# Shaping a minibinder against a bacterial DUF4276 family protein

An arginine on a loop, flanked by a phenylalanine and an aspartate, marks the binding site on this bacterial DUF4276 family protein. Its partner here is a helical minibinder of 89 residues. Structures and changes in binding alike come from prediction, not from the lab.

Target sequence: MIVFLVEEESMCVALRELLPKIFPDWKEKEDWRCIPHEGKADLENSVPRKLRGWRTPGDRFVILRDQDESDCLDVKRHLVNLCKEADRPDILIRIPCRELEAWFLGDLPAIARAYDAPSIIRKGGKKRFRDTDAVSRPSDVLYEWTGVRKKIDRARRISTQMDVDKNLSPSFNVFVSGLRAYVSG

Starting binder: MATVEERIRAAGREAREAMAQSGSEDSPERRRLESLLRALGVDPDTGEFSPKRYEAETDFDNPSQKALDYLLRLVARAALELLGLEPDD

Structure prediction before any mutation:
Amino acid sequence: MIVFLVEEESMCVALRELLPKIFPDWKEKEDWRCIPHEGKADLENSVPRKLRGWRTPGDRFVILRDQDESDCLDVKRHLVNLCKEADRPDILIRIPCRELEAWFLGDLPAIARAYDAPSIIRKGGKKRFRDTDAVSRPSDVLYEWTGVRKKIDRARRISTQMDVDKNLSPSFNVFVSGLRAYVSG
Amino acid sequence: MATVEERIRAAGREAREAMAQSGSEDSPERRRLESLLRALGVDPDTGEFSPKRYEAETDFDNPSQKALDYLLRLVARAALELLGLEPDD
């Protein structure tokens, strides 16, 4: 079973919609489960304790944490070190650039369908949004476009509409490719 | 055999050639190819590869060949789609 240790509840909500699209035969609680946390500090305090205590043979872990404004390599090395200190050096670590919402900006048609707002295609087609991982504060962009501030509502509705093989977010494509490699190996 | 960097640079050159041949300045197909190049650490405008950025996107200090192989296949498929060609195996 693969256990996702994630920074916040909205990440679990997104995974519940995305993982069946990535692995059509996967079943929640049989092939995977998700454990949400209350932010970065909670996640980072929890990781070594959970990895030390969770020793079920065959179980593997994926850590999902926002980059925010930190250097991506620094965040990854920090999390790798936490895993090594727990004697678990083989944990998959994935970091959405900026925040989870950068992945949603990578699928403008999904956002447009989720909110019945086709103007979003045009708004997100501008040069500013060419590299969706480079957009600052993608959560604020989504609020501006949809009028919806609630992270859980956006995660569920947008993820439901997403095509996991046609996303324009570089970090999302790294997540999908890394997860597929991790599961097959 | 080609190193990780050599494979990435070769894919970057082929993708940029496809972008030059397509005649399209902006399209969904072009944007997808650009996104996949960025995922490999390649700047789609200059062709420059950044090993630091690629290392940040791998699982450990030694990049997974399966993850690289998967991304390289996505780049090749996206380049064919940009040129209007069938990406059949």

That arginine is target Arg130. Binder helix 2 lies against it and target Leu168 and Pro170, helix 3 meets target Leu73 and Lys76, and helix 4 faces target Ser177 and Ala181. Every substitution is in the binder, and each mutant is compared with the baseline, the best design so far.

## p.Arg31Ile, p.Lys52His, p.Lys66Tyr and p.Leu71Ser

Arg31 (helix 2) hydrogen-bonds to target Gly125's backbone, Lys52 (helix 3) pairs with target Asp71, and helix 4's Lys66 and Leu71 touch target Ala181 and Ser177, respectively. What happens when all four change?

The mutant comes out far behind in the prediction, with no reliable placement on the target. Isoleucine lacks arginine's hydrogen-bonding tip and serine lacks leucine's bulk, but no substitution can be singled out.

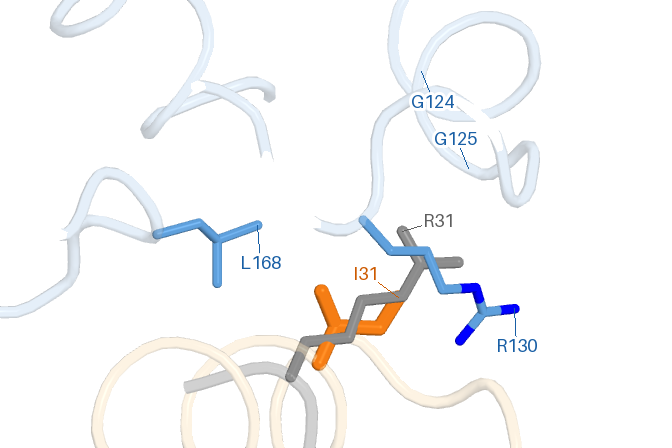
p.Arg31Ile beside target Gly125, Arg130 and Leu168, with the old side chain gray, the new one orange and target residues blue. Only one of the repeated predictions is pictured each time, with dashes for its possible hydrogen bonds; the description keeps to bonds found in a majority of the models.

## p.Arg32Gln, p.Glu34Arg, p.Ala56Pro and p.Asp61Glu

On helix 2, Arg32 grazes target residues 165–168 and Glu34 pairs with target Arg130. Ala56 (helix 3) touches target Leu73, while loop residue Asp61 has no lasting partner. How does this set fare?

The calculation strongly disfavors it and finds no convincing complex. Charge reversal beside Arg130 and proline in a helix are both plausible causes.

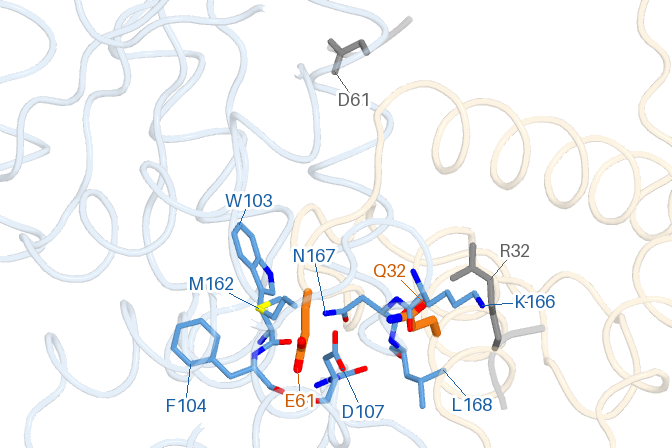
p.Arg32Gln and p.Asp61Glu laid onto the earlier pose, with target residues including Lys166, Asn167 and Leu168.

## p.Arg38Pro

Arg38, in helix 2, forms a salt bridge with target Asp131 and rests against target Pro170. What does proline do here?

It falls far behind in the prediction, leaving the binding mode uncertain. Proline cannot pair with aspartate and lacks the backbone hydrogen a helix uses, so lost charge and distortion may both contribute.

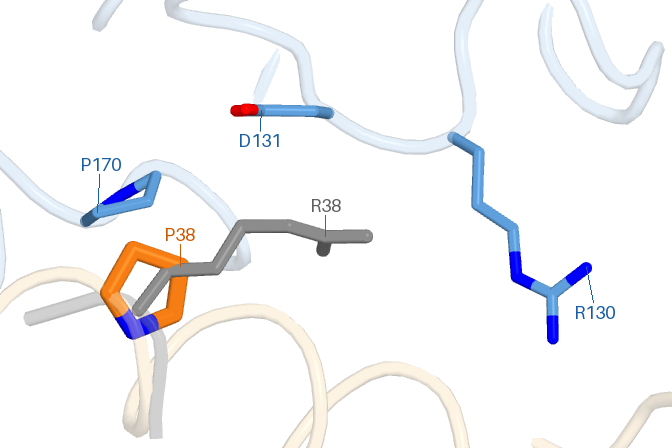
p.Arg38Pro laid onto the earlier pose, near target Arg130, Asp131 and Pro170.

## p.Glu57Gln

Glu57, in helix 3, only brushes target Lys76 and Val174. Does swapping its acid for an amide matter?

The mutant is strongly favored by the calculation and becomes the baseline. Gln57 settles against Val174, and binder Asp26 gains contact with target Arg130. A neutral amide probably costs less to bury beside valine than a charged group does.

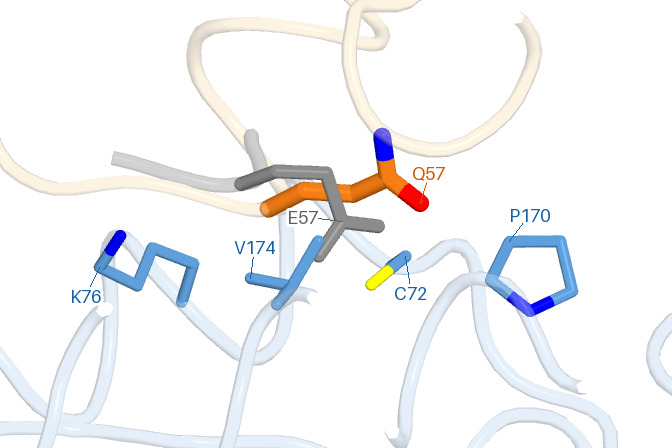
p.Glu57Gln among target Cys72, Lys76, Pro170 and Val174.

## p.Asn62Glu

Asn62, in the loop before helix 4, has no regular target partner. What follows from making it acidic?

The prediction is about level, so the baseline stays. Glu62 forms a salt bridge with target Arg94, while binder Asp26 loses its contact with target Arg130. An extra ion pair need not bring a net gain.

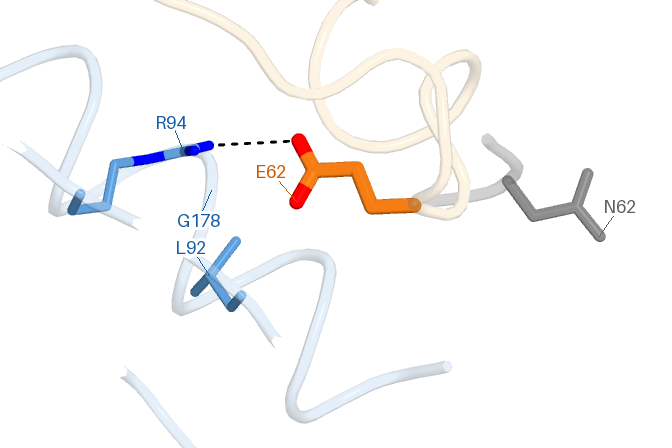
p.Asn62Glu near target Leu92, Arg94 and Gly178, with the old binder laid onto the new pose.

## p.Thr58Ser

Thr58, in helix 3, hydrogen-bonds through its backbone to target Lys76. What is its methyl group worth?

The calculation shows no real preference, and threonine stays. Ser58 keeps the bond, as expected when the main chain makes the contact.

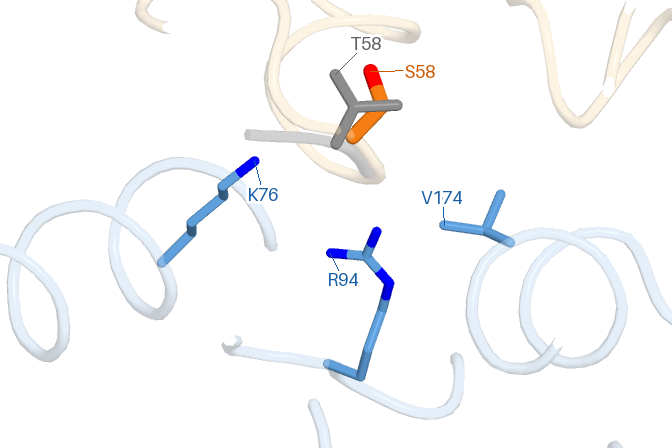
p.Thr58Ser near target Lys76, Arg94 and Val174.

## p.Asn62Glu and p.Pro63Asn

Neither Asn62 nor Pro63, at the start of helix 4, steadily touches the target. What happens when they change together?

The pair comes out ahead in the prediction and is carried forward. Glu62 has no steady partner, but Asn63 hydrogen-bonds to the backbone of target Gly178 and Tyr182 and lies against Ala181 and Tyr182. Since p.Asn62Glu alone made little difference, p.Pro63Asn probably drives the gain, through its amide or by freeing the backbone.

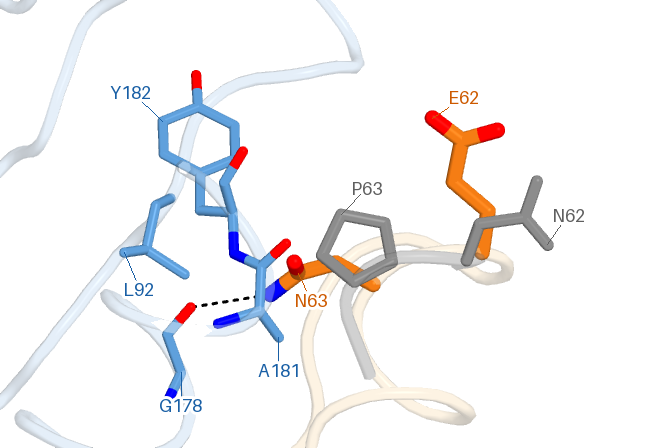
p.Pro63Asn and p.Asn62Glu with target Leu92, Gly178, Ala181 and Tyr182.

## p.Lys52Glu and p.Asp59Gly

Lys52 now touches target Leu73, and loop residue Asp59 pairs with target Arg94. What comes of reversing one charge and deleting the other?

The mutant roughly ties in the prediction and is not kept. Glu52 still touches Leu73, and Gly59 loses the salt bridge. The backbones of binder Glu55 and Gln57 gain hydrogen bonds to target Lys76 and Arg94, respectively, while binder Asp26 and Asn63 lose contacts, perhaps evening things out.

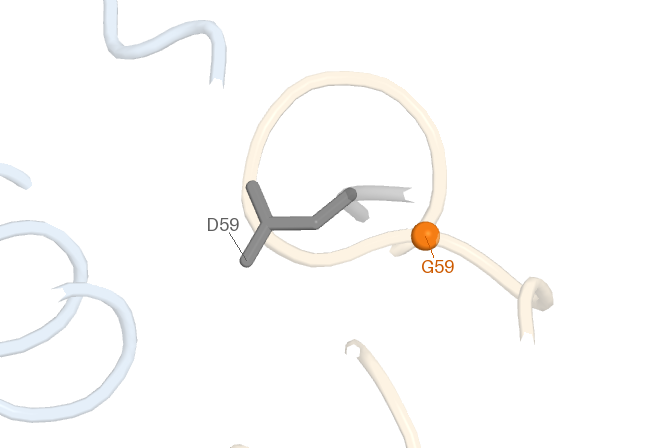
p.Asp59Gly with the old binder laid onto the new pose and no target residue close enough to draw.

## p.Asp59Gly

Asp59 still holds its salt bridge to target Arg94. How does glycine fare alone?

The calculation favors it, making this the baseline. Gly59 only skims target Lys76, but the Glu55 and Gln57 backbone bonds reappear, although Asn63 again loses some contacts. A more flexible loop may let helix 3 settle better. The comparison also suggests that p.Lys52Glu canceled this benefit in the previous mutant.

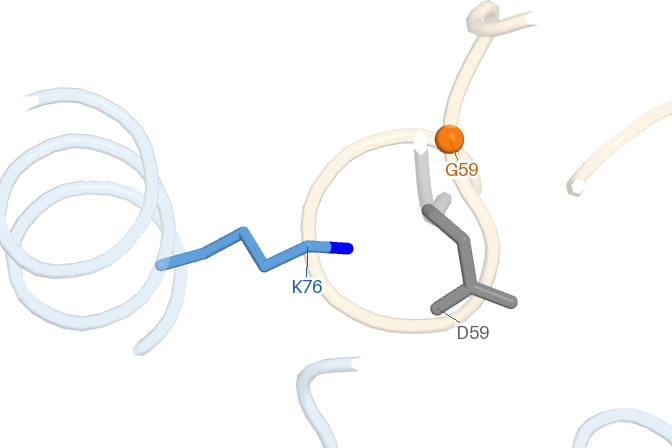
p.Asp59Gly beside target Lys76.

## p.Gln21Glu and p.Thr58Ser

Gln21, in helix 1, has no lasting target contact, while Thr58 retains its backbone bond to target Lys76. What does changing both do?

This mutant comes out behind in the prediction and is dropped. Glu21 finds no partner and Ser58 loses the bond. Binder Asp61 gains a salt bridge with target Arg94, but binder Glu62 nears the like-charged target Asp90. Repulsion may contribute, though neither substitution is isolated on this baseline.

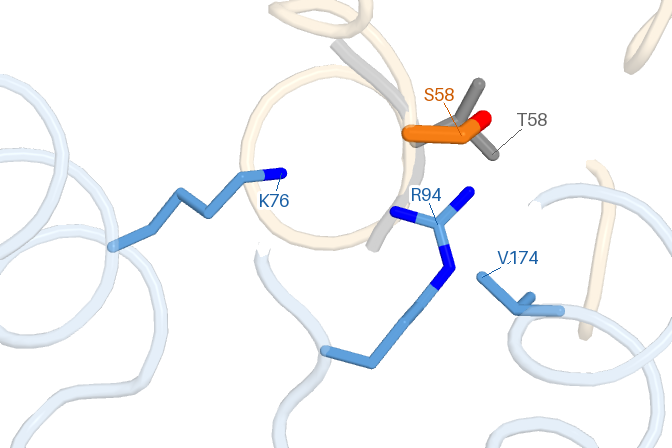
p.Thr58Ser with target Lys76, Arg94 and Val174.

## p.Asn63Glu and p.Tyr70Asp

In helix 4, Asn63 touches target Tyr182, and Tyr70 lies against target Ser177 and Arg180. How do acids compare?

They are neither favored nor disfavored by the calculation, and the baseline stands. Glu63 loses steady contact, while Asp70 touches and hydrogen-bonds to Ser177. That bond may compensate for lost packing, so neither the amide nor the ring appears indispensable.

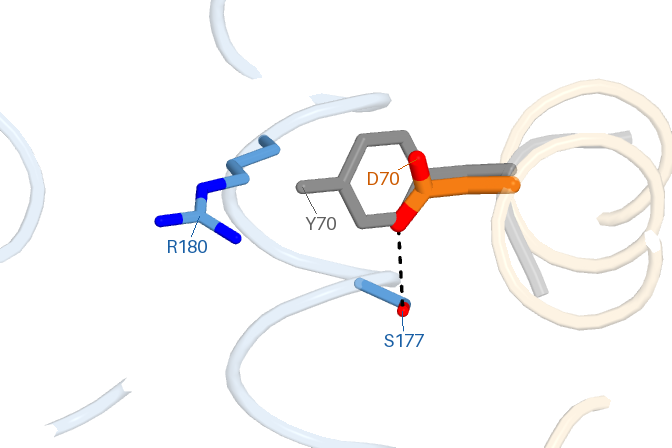
p.Tyr70Asp beside target Ser177 and Arg180.

## p.Asp26Asn, p.Arg31Glu, p.Lys66Tyr and p.Ala67Ser

Loop residue Asp26 pairs with target Arg130, and Arg31 bonds to target Gly125 while touching Arg130 and Leu168. Helix 4's Lys66 and Ala67 graze target Ala181. What is their combined effect when replaced?

The prediction puts the mutant far behind, without a dependable pose. Losing the Asp26 charge or Arg31 bond could be responsible. However, both mutants that replace Arg31 also carry p.Lys66Tyr, so the cause remains open.

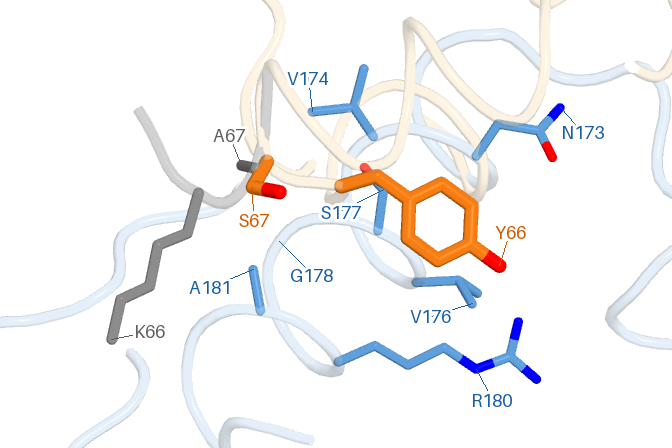
p.Ala67Ser and p.Lys66Tyr laid onto the earlier pose, with target residues including Ser177, Gly178, Arg180 and Ala181.

## p.Ser35Asp

Ser35, in helix 2, hydrogen-bonds to target Asn173 and the backbone of target Leu168. What does aspartate do in its place?

It is heavily disfavored by the calculation, and no trustworthy complex emerges. Serine's small hydroxyl can donate a hydrogen bond to a backbone carbonyl. Aspartate cannot, and probably crowds a charge into a snug spot.

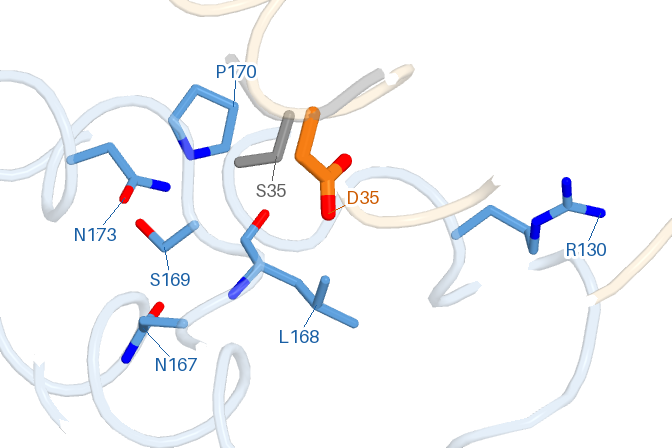
p.Ser35Asp among target Arg130, Leu168, Pro170 and Asn173.

## p.Thr58Ser, p.Phe60Gly, p.Gln65Glu and p.Leu74Asp

Thr58 bonds through its backbone to target Lys76. Loop residue Phe60 and helix 4's Gln65 and Leu74 have no steady target partners. Where does this combination land?

It comes out ahead in the prediction, and all four substitutions are kept. Ser58 loses its bond, Gly60 and Glu65 remain unengaged, and Asp74 brushes target Ser177. Lys76 now engages binder Asp61 and the Gly59 backbone, binder Arg32 meets target Asp165, and binder Ala56 and Gln57 lose backbone bonds. The loop may have resettled, but no single substitution earns the credit.

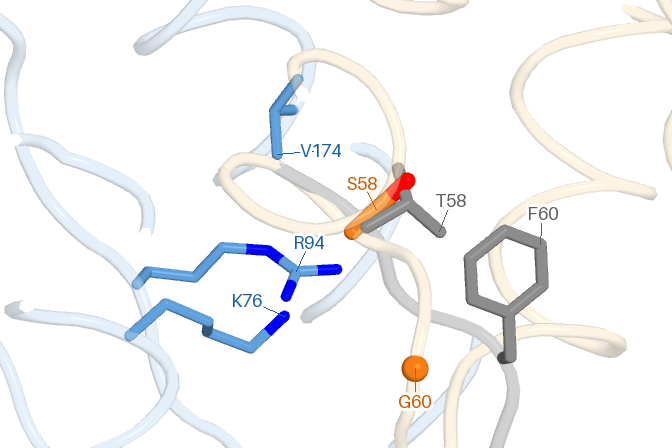
p.Thr58Ser and p.Phe60Gly with target Lys76, Arg94 and Val174.

## p.Glu34Asp

Glu34, in helix 2, forms a salt bridge with target Arg130. Does the acid's length matter?

The prediction hardly moves, and glutamate stays. Asp34 appears too short to reach, and binder Glu25 and Asp26 also lose contacts with Arg130. Binder Arg30 no longer sits near that like charge, which may offset the losses.

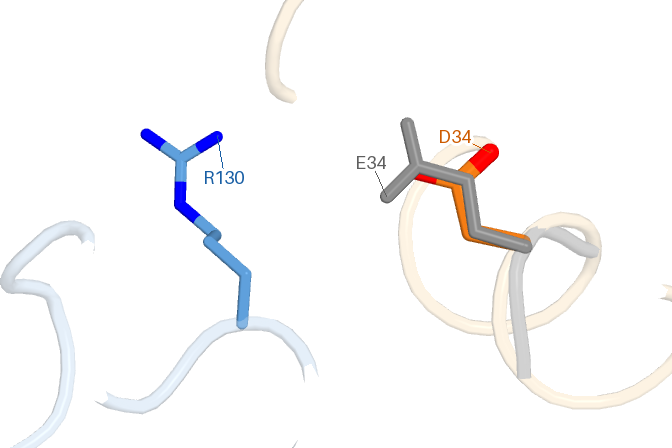
p.Glu34Asp beside target Arg130.

## What this target wants from a binder

The best design carries p.Glu57Gln, p.Thr58Ser, p.Asp59Gly, p.Phe60Gly, p.Asn62Glu, p.Pro63Asn, p.Gln65Glu and p.Leu74Asp. It comes out far ahead of the start in the prediction, with a confidently modelled interface.

Its sequence: MATVEERIRAAGREAREAMAQSGSEDSPERRRLESLLRALGVDPDTGEFSPKRYEAQSGGDENSEKALDYLLRDVARAALELLGLEPDD

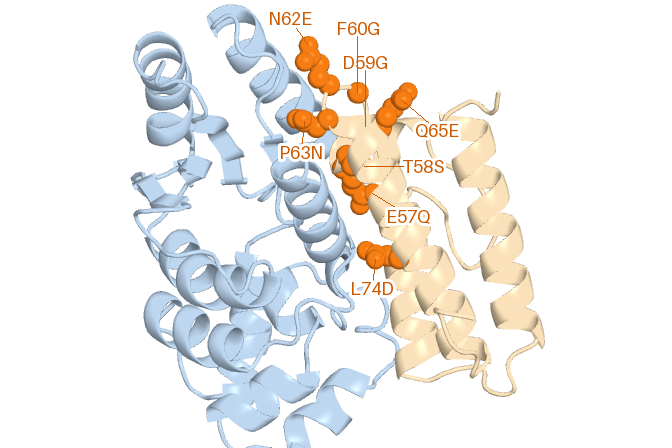
The whole final complex, with the target pale blue, the binder pale orange and side chains that differ from the start as orange spheres.

The predictions favor an intact helix 2, with a small hydroxyl at binder position 35 for target Leu168 and Asn173, and arginine at 38 for target Asp131. Arg31 is prudent to keep, though it was never changed alone. Binder acids at 26 and 34 complement target Arg130, but the salt bridge from 34 appears dispensable.

Further along, the calculation favors a neutral amide at binder position 57 against target Val174 and glycine at 59 near target Lys76. It also prefers asparagine to proline at 63, near target Tyr182. Salt bridges to target Arg94 bring no consistent predicted benefit.

The clearest things to avoid, by these predictions, are aspartate at binder position 35, proline at 38 and glutamate at 57, with weaker evidence against glutamate at 52.